Mutating a nanobody against a COG2929 protein

The target is COG2929, a protein sequence from a hydrothermal vent metagenome: MDFEWDENKNKENIKNRNLDFKDVIPVFFDKNAVSYEDDRFHYPDGQRIIIIGESNNRLLYVAYAEIAEGKIIRIISARKAVKQDIQRYQRGY
The binder is a nanobody, numbered here sequentially from its first residue: EVQLVESGGGLVQAGGSLRLSCVASGIGSRLYIAAWYRQPPGNERDWVATIVASVTNYADSVKGRFTVSRDNAKNTLYLQMNSLEPEDTATYYCWDNTRRIWGQGTLVTVSS

A model of the two together, with the target as the first chain:
């Protein structure tokens, strides 16, 4: 029970991007993943983190937050990596 | 500015246990994705374990013997090392994946 998400947001992500959050989970097991804080906005629910990592031989860009004192990962959105994301992943930063 | 300081290394006999700590300090120093690496004498740094919230991953060589954990109230990353072997001898480093910062390392020596 380490992961959760809003089911309506997942349905939107599947509809718009053909990407189910459950298929995003392997990104968090990619030892080569890179991450950074999402400083674009102030989020009332806490700090959002971007992780870029592999799932099923695809590189994904995933926004998530930690909840329950860091015990649970809330997946907020996910998409395929674009050129800038691929470059971060290849450089390791 | 965020800094990482490892502690808990030392000399231990094979079969023994040690617990390493990595304290993150500084404004905005919360650990999100963090890892342990180790560098055996004369070798390159090897990945040991990673933690993302409650999700943990381990190198095959330590799986079942080492446990990584986090205490967010203390902003501290731990590595519990059990059933230590001489091959575990290394300098152990804490890695903040989110900020790309290394700690200074703590030496673990396992004697047979």
């Amino acid at each position: 029970m380490d992961f959760e998400w809003d089911e309506n947001k997942n349905k939107e992500n599947i509809k718009n991007r053909n990407l189910d959050f459950k298929d995003v989970i392997p990104v968090f097991f990619d030892k080569n993943a890179v991450s950074y804080e999402d400083d674009r906005f102030h989020y009332p629910d806490g700090q959002r983190i971007i992780i870029i990592g592999e799932s099923n031989n695809r590189l994904l860009y995933v926004a998530y937050a930690e909840i329950a004192e860091g015990k649970i990962i809330r997946i907020i959105s996910a998409r395929k990596a674009v050129k800038q994301d691929i470059q971060r992943y290849q450089r390791g930063y | 500015e965020v800094q990482l300081v490892e502690s808990g290394g030392g000399l231990v006999q094979a079969g023994g246990s040690l617990r390493l700590s990595c304290v993150a300090s500084g404004i905005g120093s919360r650990l999100y994705i963090a890892a342990w690496y180790r560098q055996p004498p004369g070798n390159e740094r090897d990945w040991v374990a990673t933690i993302v919230a409650s999700v943990t991953n381990y190198a095959d060589s330590v799986k079942g013997r080492f446990t990584v954990s986090r205490d967010n109230a203390k902003n501290t990353l731990y590595l519990q090392m059990n059933s230590l072997e001489p091959e575990d001898t290394a300098t152990y480093y804490c890695w903040d994946n989110t900020r790309r910062i290394w700690g200074q390392g703590t030496l673990v020596t396992v004697s047979s």

Everything said here about binding, structures and outcomes alike, comes from computational prediction, not from measurement.

Had the designers chosen N57K, would the binder have held onto the target more firmly? N57 sits in CDR2, the second binding loop, and rests against F29 on a target helix. No, less firmly, according to the prediction. K57 only grazes F29. A likely reason is that a charged side chain gains little from an aromatic, greasy neighbor. The starting design remains the best design so far.

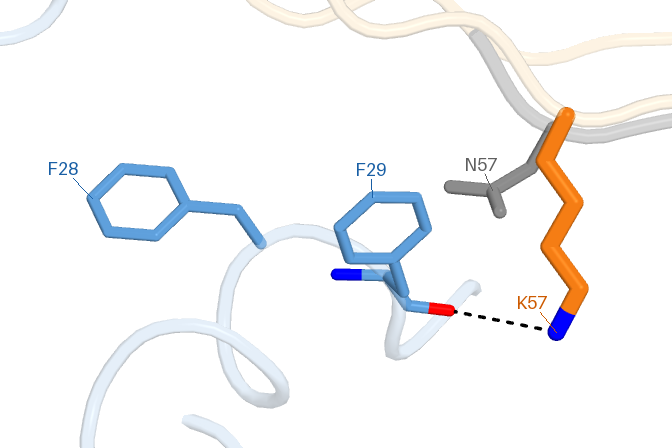
Close-up of N57K with the target's F28 and F29; the old side chain is gray, the new one orange and the target's residues blue. Only one of the repeated predictions is pictured each time, with dashes for its possible hydrogen bonds; the text goes by what most predictions agree on, which may be fewer bonds.

I hope you don't mind my asking, but does V55I reduce how well the binder holds onto the target? V55 is also in CDR2, where it packs against the target's F3 and F29. No, the predicted hold becomes firmer. I55 keeps both phenylalanines and adds contact with I73 on a strand, although the binder's R70 loses a hydrogen bond to the backbone of G70. Isoleucine is slightly larger than valine and just as nonpolar, which probably helps it fill this greasy spot. V55I is carried forward.

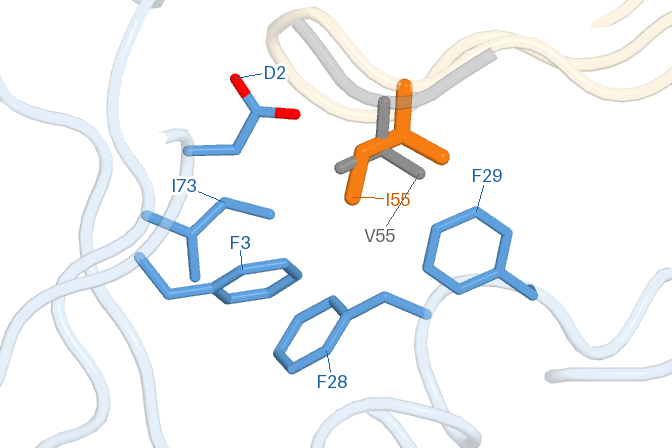
Close-up of V55I with the target's D2, F3, F28, F29 and I73.

Suppose N57D were present. Would this binder become a poorer binder of the target? In the best design so far, N57 still packs on F29. Yes, a poorer one, by prediction. D57 makes only slight contact with F29 and K31. Even with the positively charged K31 nearby, no salt bridge appears, and a negative charge probably suits F29 no better than lysine's positive one did. The mutation is dropped.

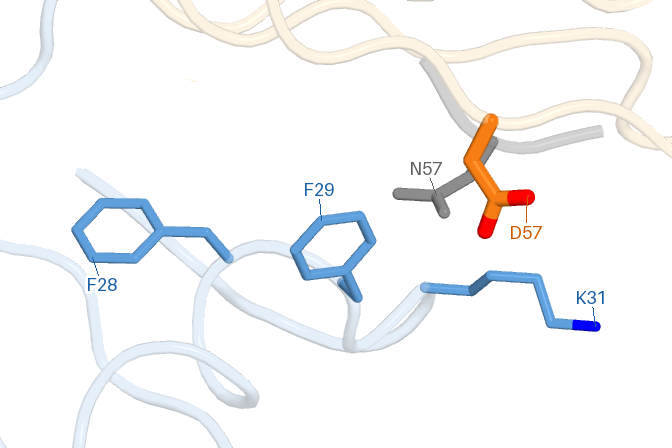
Close-up of N57D with the target's F28, F29 and K31.

Would the A53S variant bind the target better or worse than the best design so far? A53, in CDR2, packs on the target's E66 and I73, which lie on strands. Worse, the model predicts. S53 gains a side-chain hydrogen bond to the backbone of G70 and keeps I73, but its packing on E66 goes, as does the contact between the binder's neighboring S54 and K71. Perhaps the new hydrogen bond doesn't repay the cost of placing a polar group here. Alanine stays.

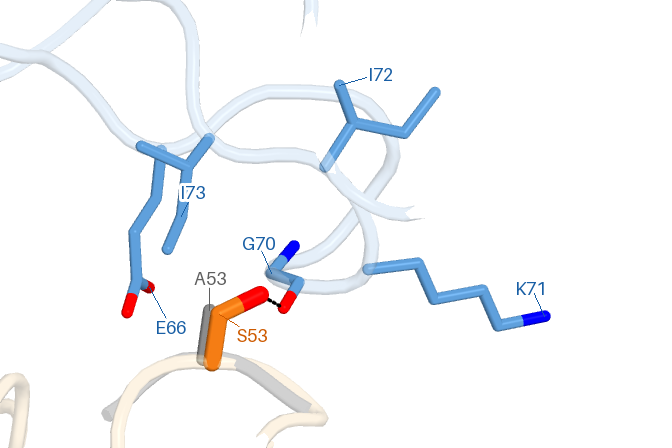
Close-up of A53S with the target's E66, G70, K71, I72 and I73.

Had the designers chosen T98W, would the binder have held onto the target more firmly? T98 is in CDR3, the third binding loop. It hydrogen-bonds to S35 through both its backbone and its side chain, and packs on Y36 and E37. No, far less firmly, as computed. The mutant has no reliable predicted placement on the target, so there are no new contacts to interpret. Tryptophan is much bulkier than threonine, and there may simply be no room for it. Threonine stays.

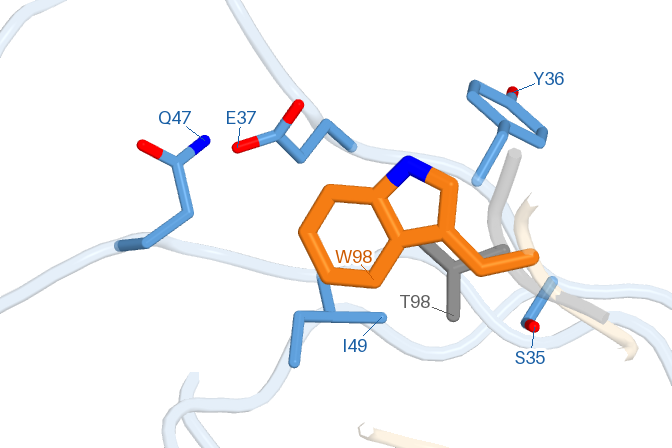
Close-up of T98W with the target's S35, Y36, E37, Q47 and I49.

I hope you don't mind my asking, but does Y32R reduce how well the binder holds onto the target? Y32, in CDR1, the first binding loop, packs on Q47 and I49. Yes, the hold is expected to be greatly reduced. R32 does form salt bridges with E37 and E66 and still touches I49. Elsewhere, though, the binder's R30 loses its own salt bridge with E66, I33 loses contact with Y64, and T98 loses its backbone hydrogen bond to S35. The new charge pairs apparently don't make up for the missing aromatic ring and these knock-on losses. Tyrosine stays.

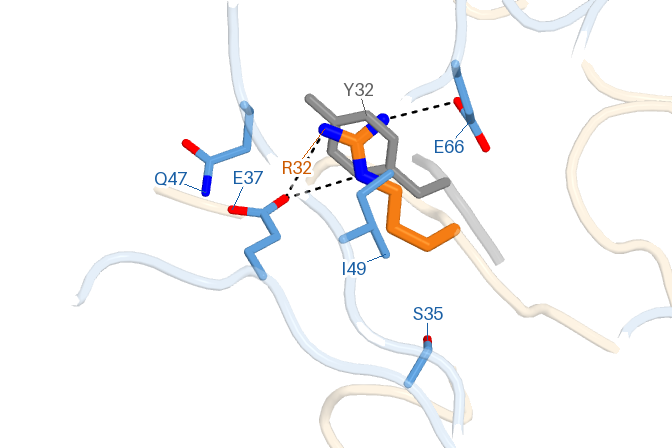
Close-up of Y32R with the target's S35, E37, Q47, I49 and E66.

Suppose Y32N were present. Would this binder become a poorer binder of the target? The residue being replaced is the same tyrosine, resting on Q47 and I49. Yes, a much poorer one in the prediction. The model can't place this mutant with any confidence, so its contacts can't be read. Asparagine is small and polar, and probably can't stand in for a broad aromatic side chain. The best design so far is unchanged.

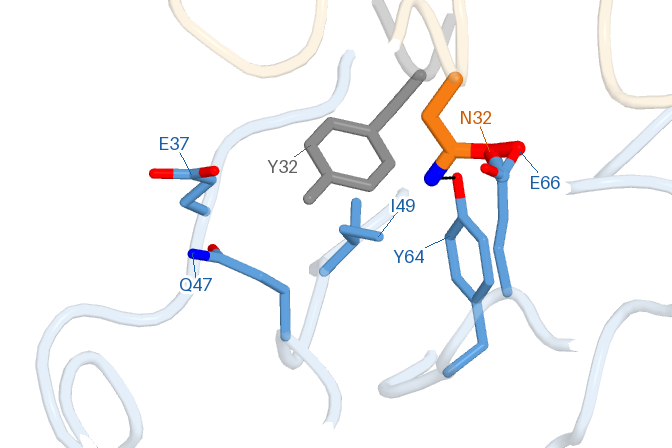
Close-up of Y32N with the target's E37, Q47, I49, Y64 and E66.

Would the I33L variant bind the target better or worse than the best design so far? I33, in CDR1, packs on S35, I51 and Y64, all on target strands. Better, by prediction. L33 keeps S35 and I51 but gives up Y64, which the binder's V52 now touches instead. I55 picks up D2 and loses I73, while S54 loses K71. With gains and losses this mixed, the contacts don't really explain the improvement; all that is clear is that the side chain stays nonpolar. I33L joins V55I in the best design so far.

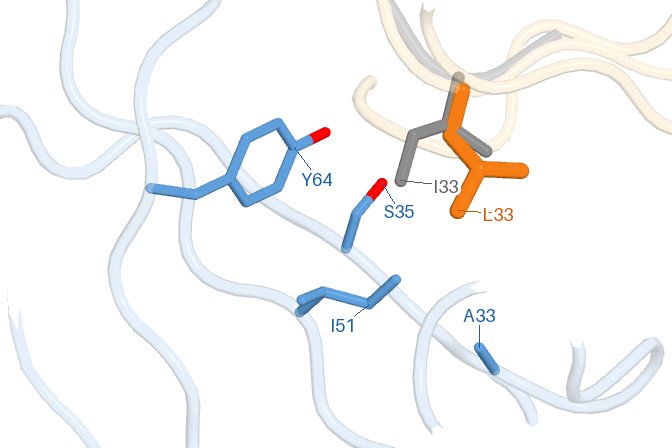
Close-up of I33L with the target's A33, S35, I51 and Y64.

Had the designers chosen R100H, would the binder have held onto the target more firmly? R100, in CDR3, packs on Y93 near the end of the target chain, and its side chain hydrogen-bonds to the backbone of G92. No, about as firmly as before, the prediction says. H100 still packs on Y93 and swaps the G92 hydrogen bond for one to the backbone of S35. One hydrogen bond for another plausibly leaves the balance where it was. Arginine stays.

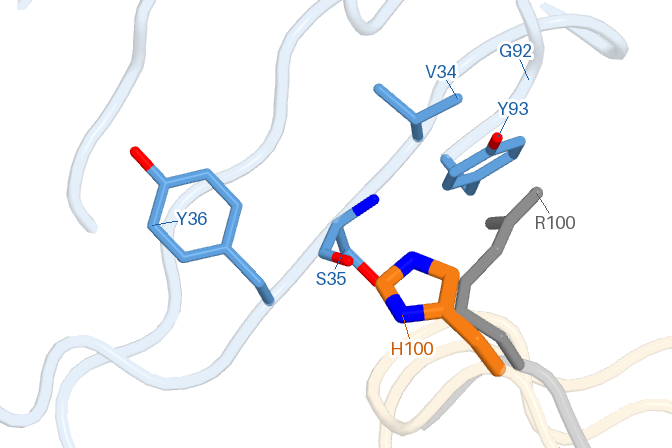
Close-up of R100H with the target's V34, S35, Y36, G92 and Y93.

I hope you don't mind my asking, but does N57Y reduce how well the binder holds onto the target? N57 in CDR2 has only its packing on F29 to offer. No, the modelled hold becomes firmer. Y57 packs on F29, D30 and K31, and its side chain hydrogen-bonds to the backbone of D30. Nearby, A53 gains a backbone hydrogen bond to E66, S54 regains K71 and I55 regains I73. A large aromatic side chain that can also hydrogen-bond seems well matched to this mix of greasy and polar surface. N57Y is carried forward.

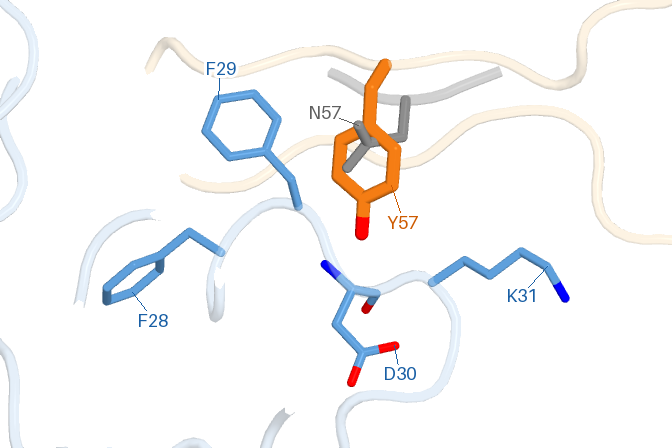
Close-up of N57Y with the target's F28, F29, D30 and K31.

Suppose T98K were present. Would this binder become a poorer binder of the target? T98 keeps its backbone and side-chain hydrogen bonds to S35, and now packs on I49 as well as Y36 and E37. Yes, a far poorer one, as predicted. Again the model finds no trustworthy placement. Lysine could in principle pair with E37, but like tryptophan it is much longer than threonine, so lack of space is a reasonable guess for both. Threonine stays.

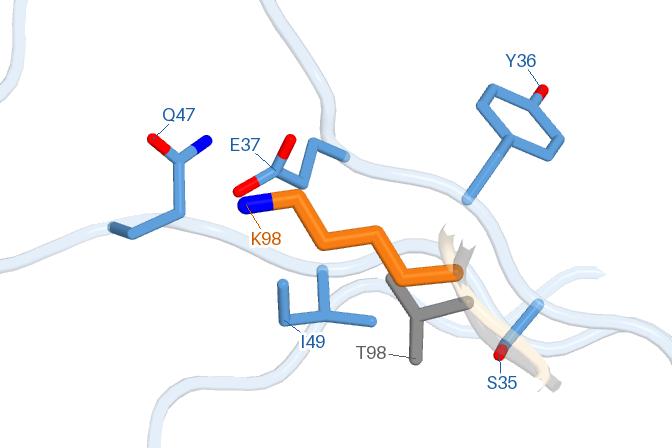
T98K laid onto the earlier design's pose, with the target's S35, Y36, E37, Q47 and I49.

Would the N97T variant bind the target better or worse than the best design so far? N97, in CDR3, uses its side chain to hydrogen-bond to the backbones of A33 and S35, and also to the side chain of S35. Much worse, by prediction. T97 only brushes A33, V34 and S35, with no hydrogen bonds left. The binder's R30 also loses its salt bridge with E66, L33 loses I51 and T98 loses I49. Threonine is shorter and lacks asparagine's amide group, which probably explains the missing hydrogen bonds. Asparagine stays.

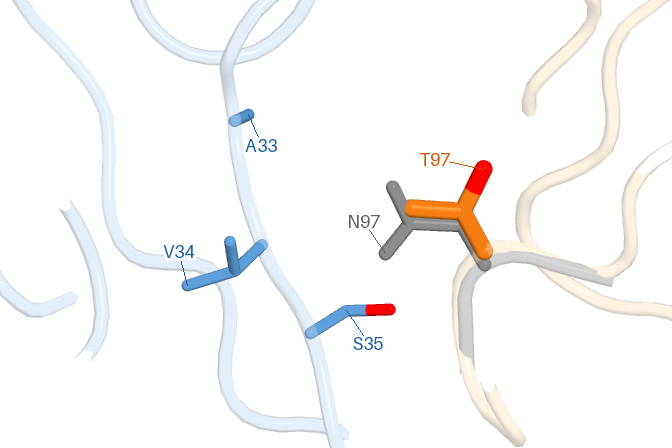
Close-up of N97T with the target's A33, V34 and S35.

Had the designers chosen Y57Q, would the binder have held onto the target more firmly? Y57 now packs on F29, D30 and K31 and hydrogen-bonds to the backbone of D30. No, less firmly, in the model's estimate. Q57 touches only F29, with a side-chain hydrogen bond to its backbone. V52 also loses F28, and I55 loses D2. Glutamine can hydrogen-bond, but it has no aromatic ring to spread over this surface, which may be why it falls short. Tyrosine stays.

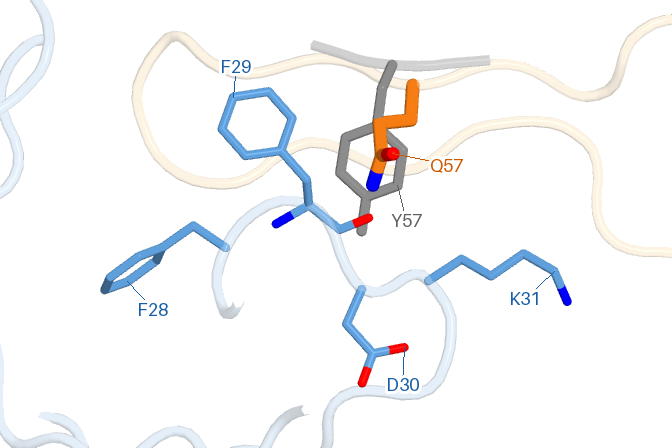
Close-up of Y57Q with the target's F28, F29, D30 and K31.

I hope you don't mind my asking, but does Y57M reduce how well the binder holds onto the target? The starting point is the same tyrosine, with its packing on F29, D30 and K31 and its hydrogen bond to D30. No, the predicted hold is essentially unaffected. M57 keeps only F29, and the same contacts to F28 and D2 vanish as with glutamine. Methionine's flexible, nonpolar side chain may suit F29 well enough to offset what is lost. With no gain, tyrosine stays.

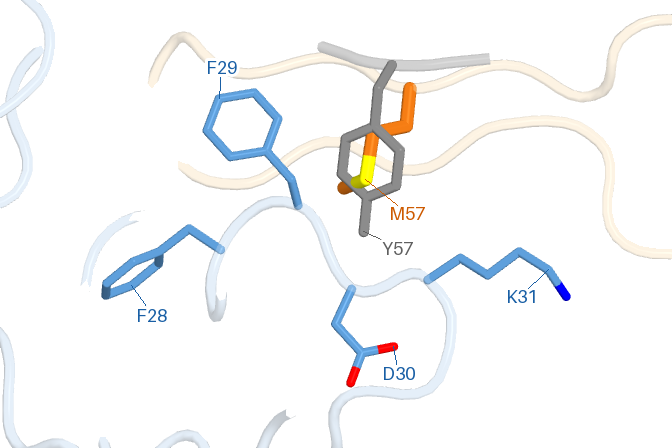
Close-up of Y57M with the target's F28, F29, D30 and K31.

Suppose R100F were present. Would this binder become a poorer binder of the target? In the best design so far, R100 packs on Y93 but sits close to the target's R88, which carries the same charge. No, about as good as before, by prediction. F100 still packs on Y93. Removing the like charges might have been expected to help, yet any benefit is too small to show. Arginine stays.

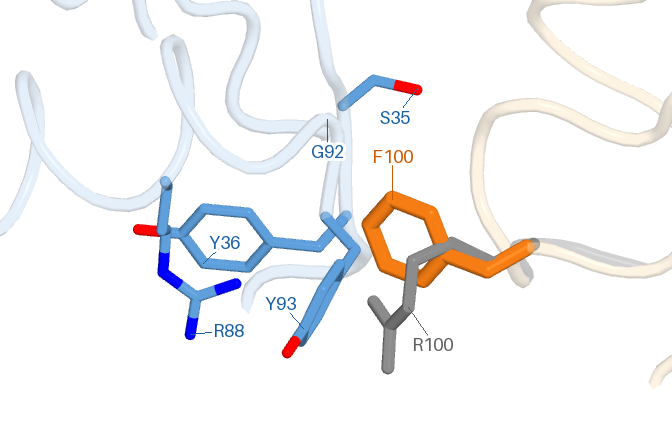
Close-up of R100F with the target's S35, Y36, R88, G92 and Y93.

Would the A53K variant bind the target better or worse than the best design so far? A53 packs on E66 and I73, and its backbone hydrogen-bonds to E66. Far worse, the prediction suggests. The mutant has no dependable modelled pose, despite the chance of pairing lysine with E66. A long, charged side chain is probably too much for a place where a small one lies close to the target. Alanine stays.

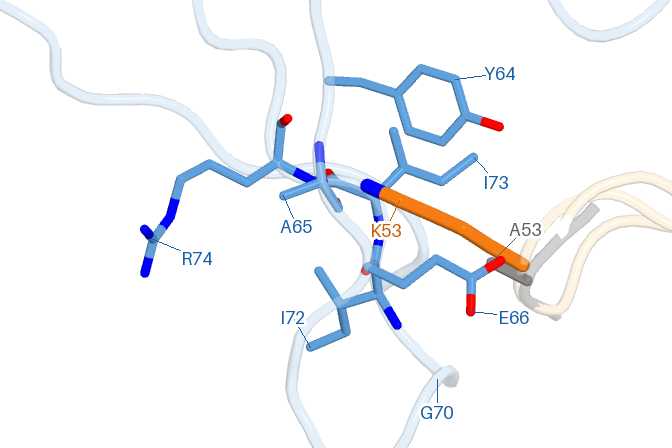
A53K laid onto the earlier design's pose, with the target's Y64, A65, E66, G70, I72, I73 and R74.

Had the designers chosen R99W, would the binder have held onto the target more firmly? R99, in CDR3, forms a salt bridge with E37 on a target strand. No, far less firmly, as modelled. No credible placement emerges for the mutant. Tryptophan carries no charge, so it can't replace the salt bridge, and that loss is the likeliest reason. Arginine stays.

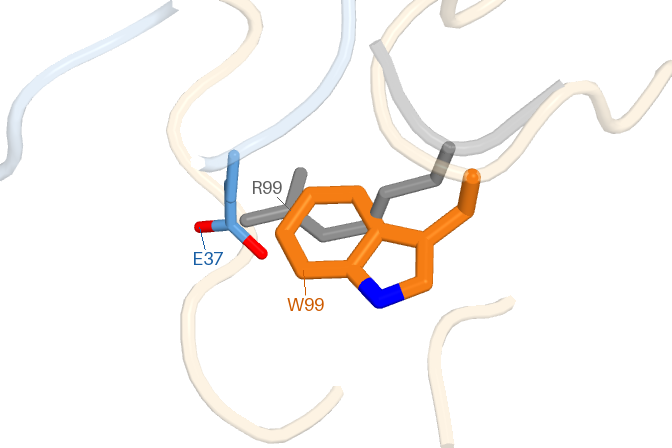
R99W laid onto the earlier design's pose, with the target's E37.

The best design overall therefore carries V55I, I33L and N57Y, and is predicted to bind far better than the starting nanobody: EVQLVESGGGLVQAGGSLRLSCVASGIGSRLYLAAWYRQPPGNERDWVATIVASITYYADSVKGRFTVSRDNAKNTLYLQMNSLEPEDTATYYCWDNTRRIWGQGTLVTVSS

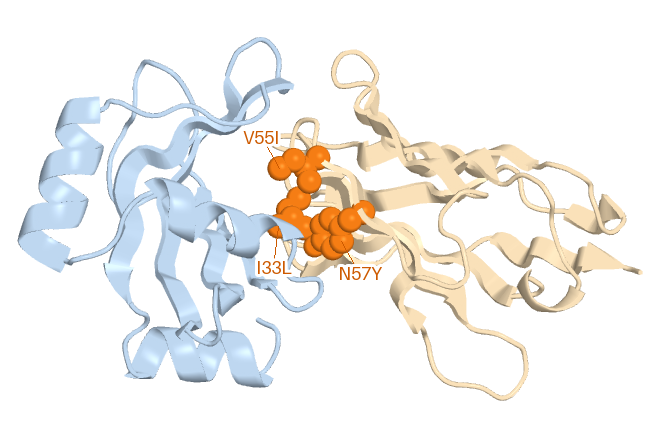
The whole final complex, with the target pale blue, the binder pale orange, and the side chains that differ from the start shown as orange spheres.

What do the predictions favor against this target? In CDR2, they favor a nonpolar side chain at 55, facing F3 and F29, and a large aromatic or nonpolar one at 57, beside F29; charged or shorter polar groups at 57 do worse. Position 53 should stay small and nonpolar. In CDR1, position 32 calls for tyrosine's aromatic ring over Q47 and I49, and position 33 takes leucine over isoleucine, for reasons the contacts leave unclear. In CDR3, N97 and T98 hold S35 through hydrogen bonds. Asparagine's amide matters at 97, and bulky replacements are best avoided at 98. Position 99 wants a positive charge for E37, while position 100 tolerates arginine, histidine or phenylalanine against Y93. Extra positive charge is no cure-all, even near E37 and E66: it fails at 32, 53 and 98. Other contacts, such as the salt bridges from R30 and R70 to E66, were never tested directly, so their importance remains a guess.